# Side-chain choices in a nanobody against cytochrome b562

The target is soluble cytochrome b562 from Vibrio.

Target sequence: MLKKITILLLVMCFSPAWAHDDVQSSMRQIKKAFVDAAHSSSVEEMKGAMGRLDEIVSHLKQEEYQGDRGKTMKEGFQKLAVAIDQVKSELNQGNLQSAKDKLKAIDELRSEYHRKVR

Starting nanobody, numbered sequentially along its chain: EVQLLESGGGLVQAGDSLRLSCAASGRTSSILRIGWFRQAPGKEREFVAAIGWFVDVTYYADSVKGRFTISRDNAKNTVYLQMNSLKPEDTAIYYCAAEGVDGEGWGLDPEDYDYWGQGTQVTVSS

Here is the predicted structure of the unmutated complex.
């Protein structure tokens, strides 16, 4: 009985339904990190928010996606990762306002690729 | 937790201008984007324009580009839609909507917005 339960749990961890829920949760967390970055009042605070955003997008970029829709999703995450690096570059130079200005590109990518994959 | 109140609708002649306002209240720090949508009789609700709440980026439907301008007054928590060169085809109920940080939507379609106003009628006579 215990061994059967253990095997079932391992199978559930690899199911496509489990992977789908992980992506949706990650997308909600991206929105929260984006708002935190936009609200930041210091370089240190914004670095924290951008670090969380970078971690989530790096994970999503590494996932395997199927079909033409999946190729478009992966392209979107790759472009998003580049935009995040550009914001982090401004923060590493101490340029808070310039970093905030570059959040515009992230908002545009978020909207453009959601429309394309819908 | 976010309330939206539209105002500024009315009856105007073709070629006239009109300015709509959307006043946000409640948990406004959780807003990502404010959008305007419209619904003509017998048609589905359609996107008109949107503006980022914290970032200065704007989006427009092709049918309104060059005629409509969306803007934001942060001090008043208010978003405006300036509608110039109005046409009879612009006749609709105009809705203000907010995309929230806790919602699942990401795009510019009606299902991506979590909070809605009650709407304001705009009628453009020929």
């Amino acid at each position: 009985m215990l061994k059967k339960i253990t095997i079932l749990l391992l199978v559930m961890c690899f199911s496509p339904a489990w992977a789908h829920d992980d992506v949706q949760s990650s997308m909600r967390q991206i929105k929260k990190a984006f708002v935190d970055a936009a609200h930041s009042s210091s370089v240190e605070e914004m670095k924290g928010a951008m670090g969380r955003l970078d971690e989530i997008v790096s994970h999503l970029k590494q996932e395997e996606y199927q079909g033409d829709r999946g190729k478009t999703m992966k392209e979107g995450f790759q472009k998003l990762a580049v935009a995040i690096d550009q914001v982090k570059s401004e923060l590493n130079q101490g340029n808070l306002q310039s970093a905030k200005d570059k959040l515009k590109a992230i908002d545009e990518l978020r909207s453009e690729y959601h429309r394309k994959v819908r | 937790e976010v309330q939206l109140l539209e105002s500024g609708g009315g009856l105007v002649q073709a070629g006239d201008s009109l300015r709509l306002s959307c006043a946000a209240s409640g948990r406004t720090s959780s807003i990502l984007r404010i959008g305007w949508f419209r619904q003509a009789p017998g048609k589905e609700r359609e996107f008109v324009a949107a503006i980022g709440w914290f970032v200065d980026v704007t989006y427009y439907a092709d049918s309104v580009k060059g005629r409509f301008t969306i803007s934001r007054d942060n001090a008043k928590n208010t978003v405006y839609l300036q509608m110039n060169s109005l046409k009879p085809e612009d006749t609709a109920i105009y809705y203000c909507a907010a995309e929230g940080v806790d919602g699942e939507g990401w795009g510019l379609d009606p299902e991506d917005y979590d909070y809605w106003g009650q709407g304001t009628q705009v009628t453009v006579s020929s």

All structures and outcomes here come from models, so experiments might tell a different story.

## 1. Y59D

The binder's Tyr59, in CDR2, hydrogen-bonds to the side chain and backbone of target Asp107. Replacing it with aspartate is predicted to impair binding, so the starting design remains the running best. Asp59 pairs with target Arg115 but loses both hydrogen bonds, probably because a short acid is a poor partner for Asp107.

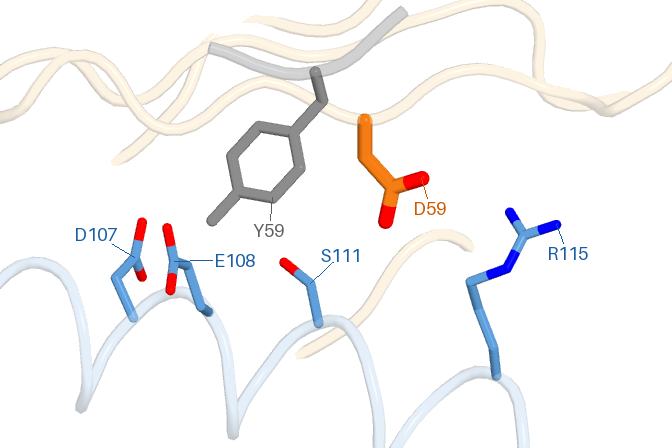
Y59D beside target Asp107, Glu108, Ser111 and Arg115, with the old side chain gray, the new one orange and target residues blue. Throughout, dashed lines are the polar contacts of just the one model drawn; the description keeps to bonds found in a majority of the models.

## 2. V55E and G107A

Binder Val55 (CDR2) rests against target Phe34, Leu103 and Lys104, while the backbone of binder Gly107 (CDR3) bonds to target His114. Predicted affinity decreases sharply, and no reliable binding arrangement emerges. A charge in a largely nonpolar patch is a plausible cause, although the alanine may contribute.

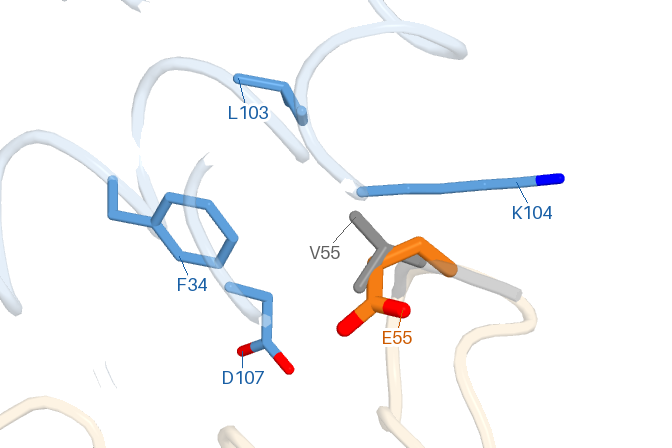
V55E, overlaid on the earlier design's pose, with target Phe34, Leu103, Lys104 and Asp107.

## 3. F54I and W106F

In CDR2, Phe54 touches target Val35 and His39. In CDR3, Trp106 lies against target Met27, Ile30, Lys31, Arg110 and His114. The pair is predicted to improve binding and becomes the running best.

Ile54 also reaches target Ala38, while Phe106 keeps the same neighbors and adds a backbone hydrogen bond to Arg110. Either smaller side chain may settle more closely against the helices.

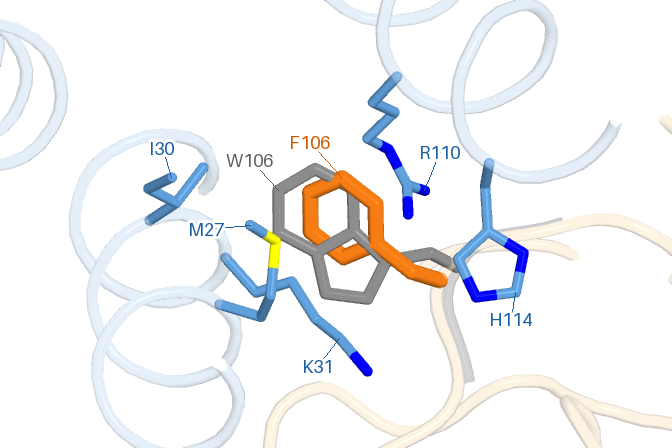
W106F among target Met27, Ile30, Lys31, Arg110 and His114.

## 4. G103D

The binder's Gly103, in CDR3, forms a backbone hydrogen bond with target Lys31. Aspartate here is predicted to be very damaging and is dropped. The bond survives, but binder Val101 loses target Lys32, and binder Phe106 loses target Ile30. The loop may need a shape that glycine adopts more easily.

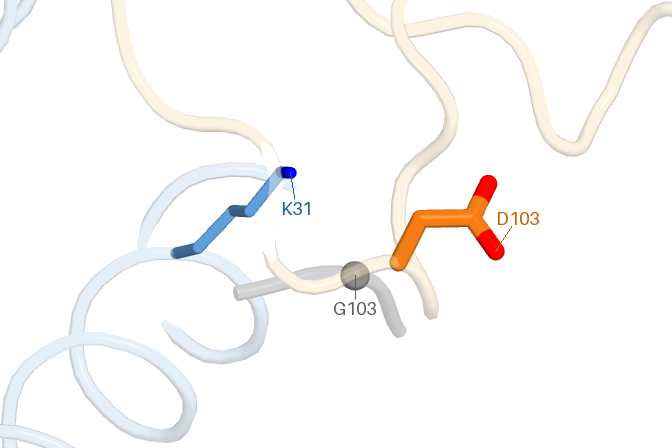
G103D next to target Lys31.

## 5. V57L

Val57, in CDR2, sits against target Asp107 and Glu108. Leucine is predicted to be severely harmful, and the running best stands. The model cannot place this variant with confidence, so the cause is uncertain, but the longer side chain may not fit.

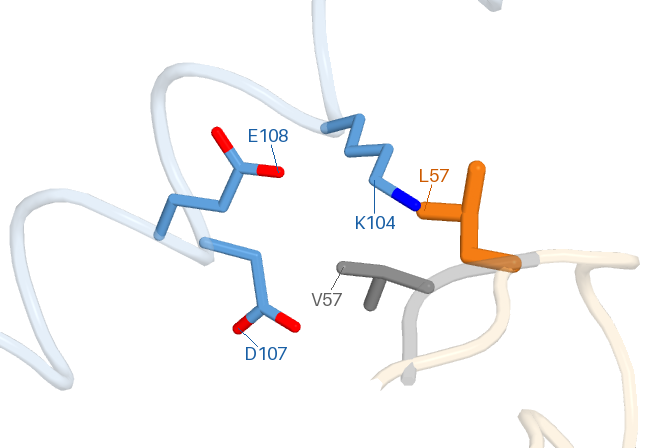
V57L near target Lys104, Asp107 and Glu108.

## 6. E99L

Glu99, in CDR3, forms salt bridges with target Lys31 and Arg110. The replacement is predicted to impair binding greatly and is rejected. Again there is no dependable model of the complex. A nonpolar side chain may be ill suited to these positively charged surroundings.

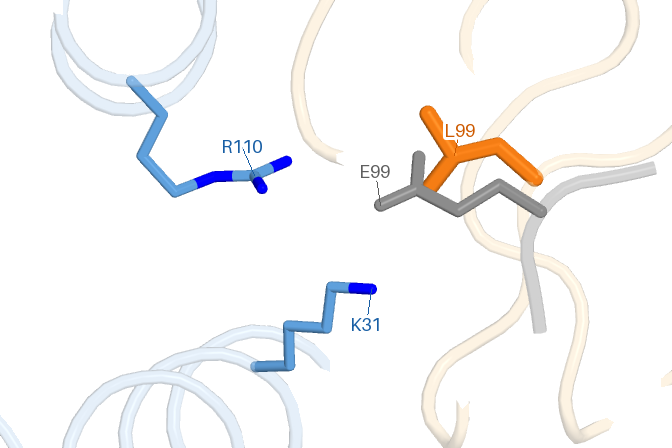
E99L with target Lys31 and Arg110.

## 7. V101Q

Val101, in CDR3, contacts target Lys32 and Val35. With glutamine, predicted affinity increases, giving a new running best.

Gln101 touches only Val35. Binder Val57 gains target Lys104, but binder Leu32 and Ile54 lose target Phe34 and Val35, respectively. These contacts do not explain the gain.

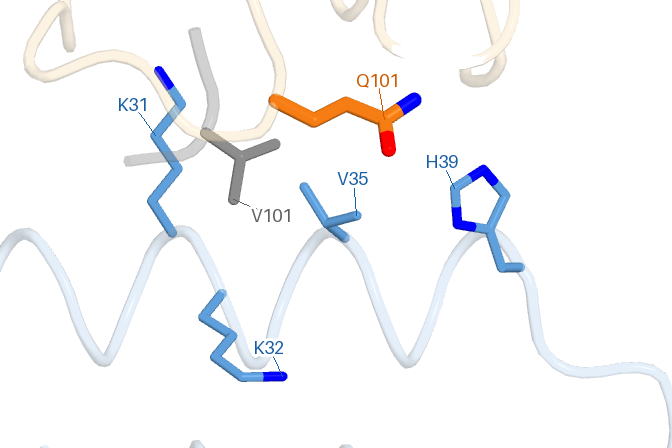
V101Q alongside target Lys31, Lys32, Val35 and His39.

## 8. E104D

The binder's Glu104, in CDR3, leans on target Arg28 and forms a salt bridge with it. Shortening it is predicted to be harmless but no help, so glutamate stays. Asp104 keeps the bridge without the packing, which suggests that the packing contributes little.

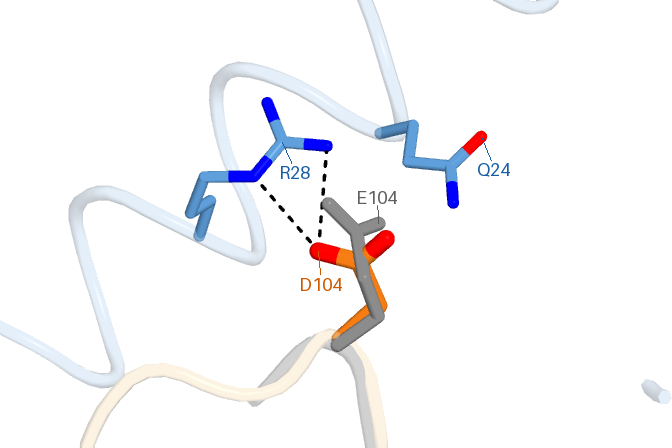
E104D facing target Gln24 and Arg28.

## 9. G105D and F106N

In CDR3, Gly105 bonds through its backbone to target Lys31, and Phe106 packs against target Met27, Ile30, Lys31, Arg110 and His114. Together the replacements are predicted to be highly damaging, and neither is kept.

Asp105 retains the backbone bond. Asn106 adds hydrogen bonds to target Arg110 and Ser111 but loses Met27 and Ile30. Polar bonds may be poor compensation for an aromatic ring, though losing the glycine could also matter.

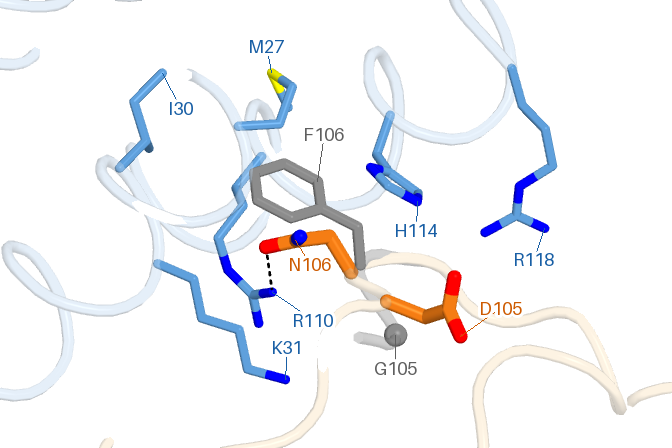
F106N and G105D with target Met27, Ile30, Lys31, Arg110, His114 and Arg118.

## 10. L32F and V57Q

Binder Leu32, in CDR1, touches target Lys31 and Val35, and binder Val57 meets target Lys104, Asp107 and Glu108. Predicted affinity falls steeply, leaving the running best unchanged.

Phe32 extends to target Phe34 and Arg110, whereas Gln57 only grazes the valine's partners. Given the result with Leu57, glutamine is the likelier culprit.

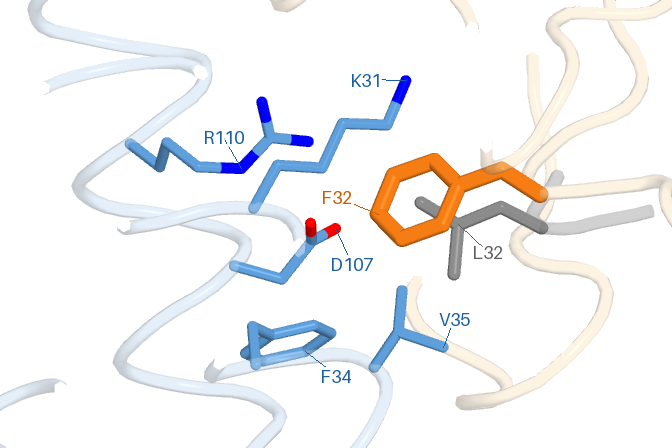
L32F amid target Lys31, Phe34, Val35, Asp107 and Arg110.

## 11. L32F and F106W

The same replacement of binder Leu32, beside target Lys31 and Val35, now accompanies a return to tryptophan at binder position 106, where phenylalanine spans target Met27, Ile30, Lys31, Arg110 and His114. This combination is predicted to be advantageous and becomes the running best.

Both new rings touch target Phe34. Trp106 leaves Met27 and His114 and hydrogen-bonds to target Asp107, while binder Gln101 gains a bond to target His39. An aromatic cluster may account for the gain, though neither replacement is tested alone. Binder Glu99 loses both salt bridges, so those appear dispensable in this arrangement.

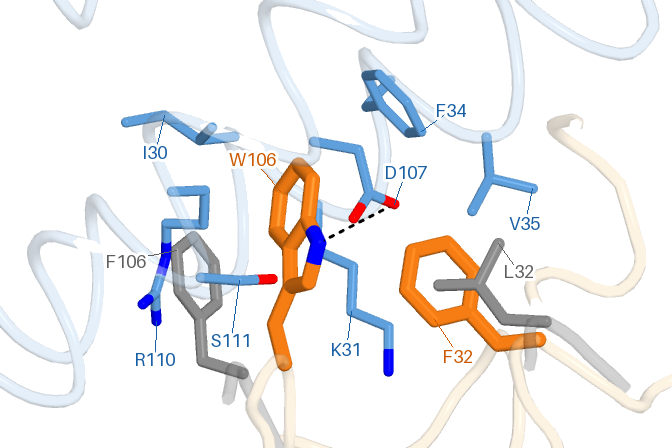
F106W and L32F with target Ile30, Lys31, Phe34, Val35, Asp107, Arg110 and Ser111.

## 12. I54T and G103R

Binder Ile54 covers target Val35, Ala38 and His39, and binder Gly103 makes its backbone bond to target Lys31. The variant is predicted to be very harmful and is set aside.

Thr54 holds only His39. Arg103 keeps the backbone bond, but neighboring Glu104 loses its salt bridge to target Arg28. Reduced nonpolar contact and a disturbed loop could each be responsible.

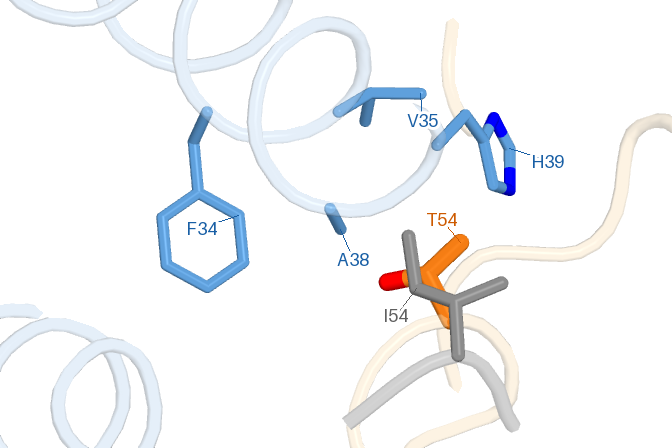
I54T by target Phe34, Val35, Ala38 and His39.

## 13. V55S

The binder's Val55 nestles against target Phe34, Leu103 and Lys104. Serine is predicted to impair binding severely, so valine remains. Ser55 trades that packing for a hydrogen bond to target Asp107. As with Glu55, the likely lesson is that this patch needs a nonpolar partner.

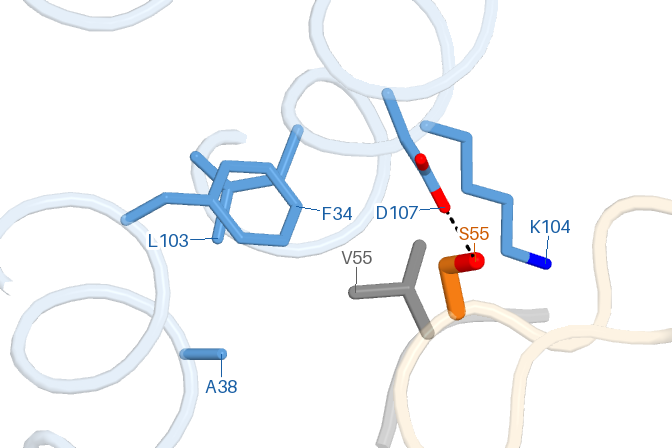
V55S with target Phe34, Ala38, Leu103, Lys104 and Asp107.

## 14. V57T and Q101V

Binder Val57 contacts target Lys104, Asp107 and Glu108, while binder Gln101 touches target Val35 and bonds to His39. Predicted affinity decreases, and both replacements are discarded.

Thr57 hydrogen-bonds to Asp107 but packs only against Glu108, and Val101 cannot make the His39 bond. The reversal of an earlier gain at position 101 may be enough to explain this, so threonine's effect is unclear.

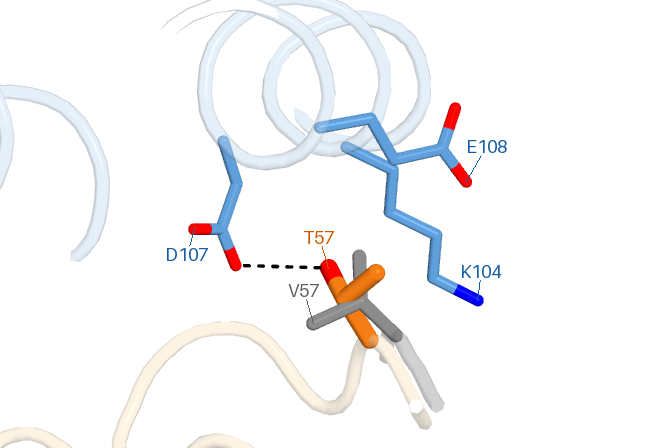
V57T near target Lys104, Asp107 and Glu108.

## 15. I54F and E104P

Binder Ile54 lies on target Val35, Ala38 and His39. Binder Glu104 now bonds to target Gln24 as well as pairing with Arg28. The replacements are predicted to be harmful, and the running best holds.

Phe54 keeps the same partners, but Pro104 scarcely reaches Arg28. The hydrogen bonds from binder Gln101 to target His39 and from binder Trp106 to target Asp107 vanish, perhaps because proline reshapes CDR3 or the larger ring shifts the fit.

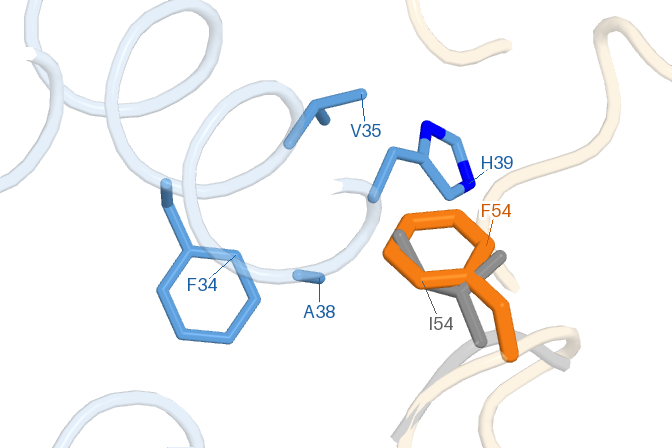
I54F against target Phe34, Val35, Ala38 and His39.

## 16. G107R and L108N

In CDR3, Gly107 just brushes target His114, and Leu108 rests on target Arg115. This variant is predicted to be strongly damaging and is not adopted.

Arg107 packs against His114 and Arg118 of the target, bringing like charges together, while Asn108 loses Arg115. Repulsion, lost packing or lost glycine flexibility could all contribute.

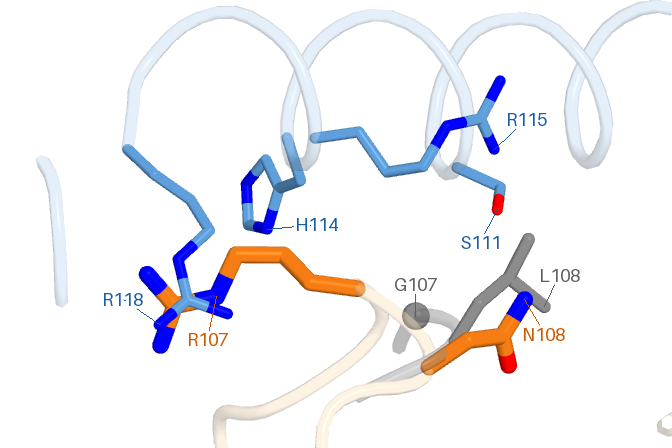
G107R and L108N beside target Ser111, His114, Arg115 and Arg118.

## 17. F32Y and L108W

Binder Phe32 contacts target Lys31, Phe34 and Val35, and binder Leu108 touches target Arg115. Predicted affinity drops markedly, so the running best is retained.

Tyr32 adds hydrogen bonds to target Asp107 and Arg110, and Trp108 adds contact with target Ser111. However, binder Val55 loses target Leu103, and binder Val57 loses target Lys104 and Asp107. The extra bulk may displace CDR2.

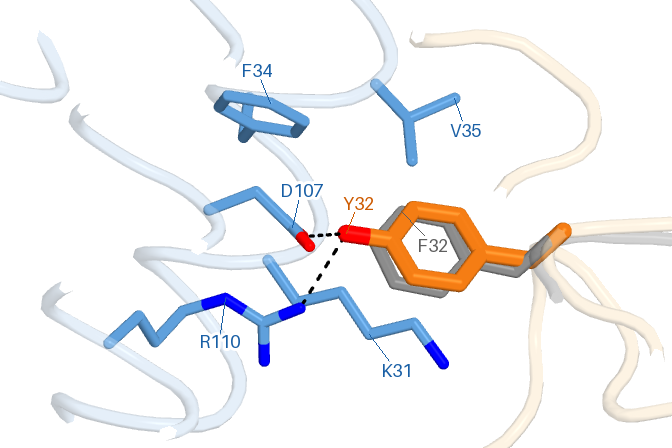
F32Y with target Lys31, Phe34, Val35, Asp107 and Arg110.

## 18. E104Q

The binder's Glu104 bonds to target Gln24 and forms a salt bridge with Arg28. Glutamine is predicted to be tolerated without benefit, and glutamate is kept. Gln104 still packs against Arg28 but makes neither polar interaction, suggesting that the charge is not essential.

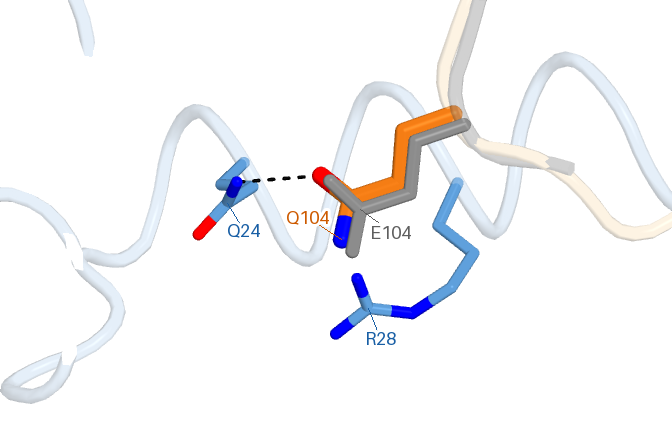
E104Q near target Gln24 and Arg28.

## The resulting design

Variant 11 is the best overall. It carries L32F, F54I and V101Q, with Trp106 restored. It is predicted to bind far better than the starting nanobody, and its interface is modelled with confidence.

Final sequence: EVQLLESGGGLVQAGDSLRLSCAASGRTSSIFRIGWFRQAPGKEREFVAAIGWIVDVTYYADSVKGRFTISRDNAKNTVYLQMNSLKPEDTAIYYCAAEGQDGEGWGLDPEDYDYWGQGTQVTVSS

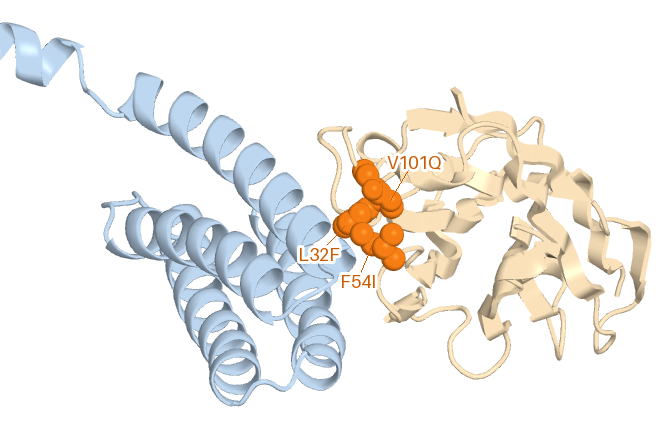
The final complex, with the target pale blue, the binder pale orange and side chains that differ from the start as orange spheres.

## What this target wants

The predictions favor a nonpolar center around target Phe34 and Val35, supplied by aromatic rings at binder positions 32 and 106, isoleucine at 54 and valine at 55. A compact valine is also preferred at binder position 57.

Around that center, the favored binder has Tyr59 bonding to target Asp107 and Gln101 reaching target His39. Its Gly100, Gly103 and Gly105 hold target Lys31 through their backbones, and its Asp109, Glu111 and Asp112 pair with target Arg118, although position 100 and these acids are never varied. Glutamate is preferred to leucine at binder position 99, even without lasting salt bridges, while position 104 accepts glutamate, aspartate or glutamine.

The predictions argue against polar side chains at binder position 55, longer ones at 57 and replacement of the CDR3 glycines tested, though several of these changes appear only in pairs. They also discourage gaining a hydrogen bond at the expense of existing nonpolar packing.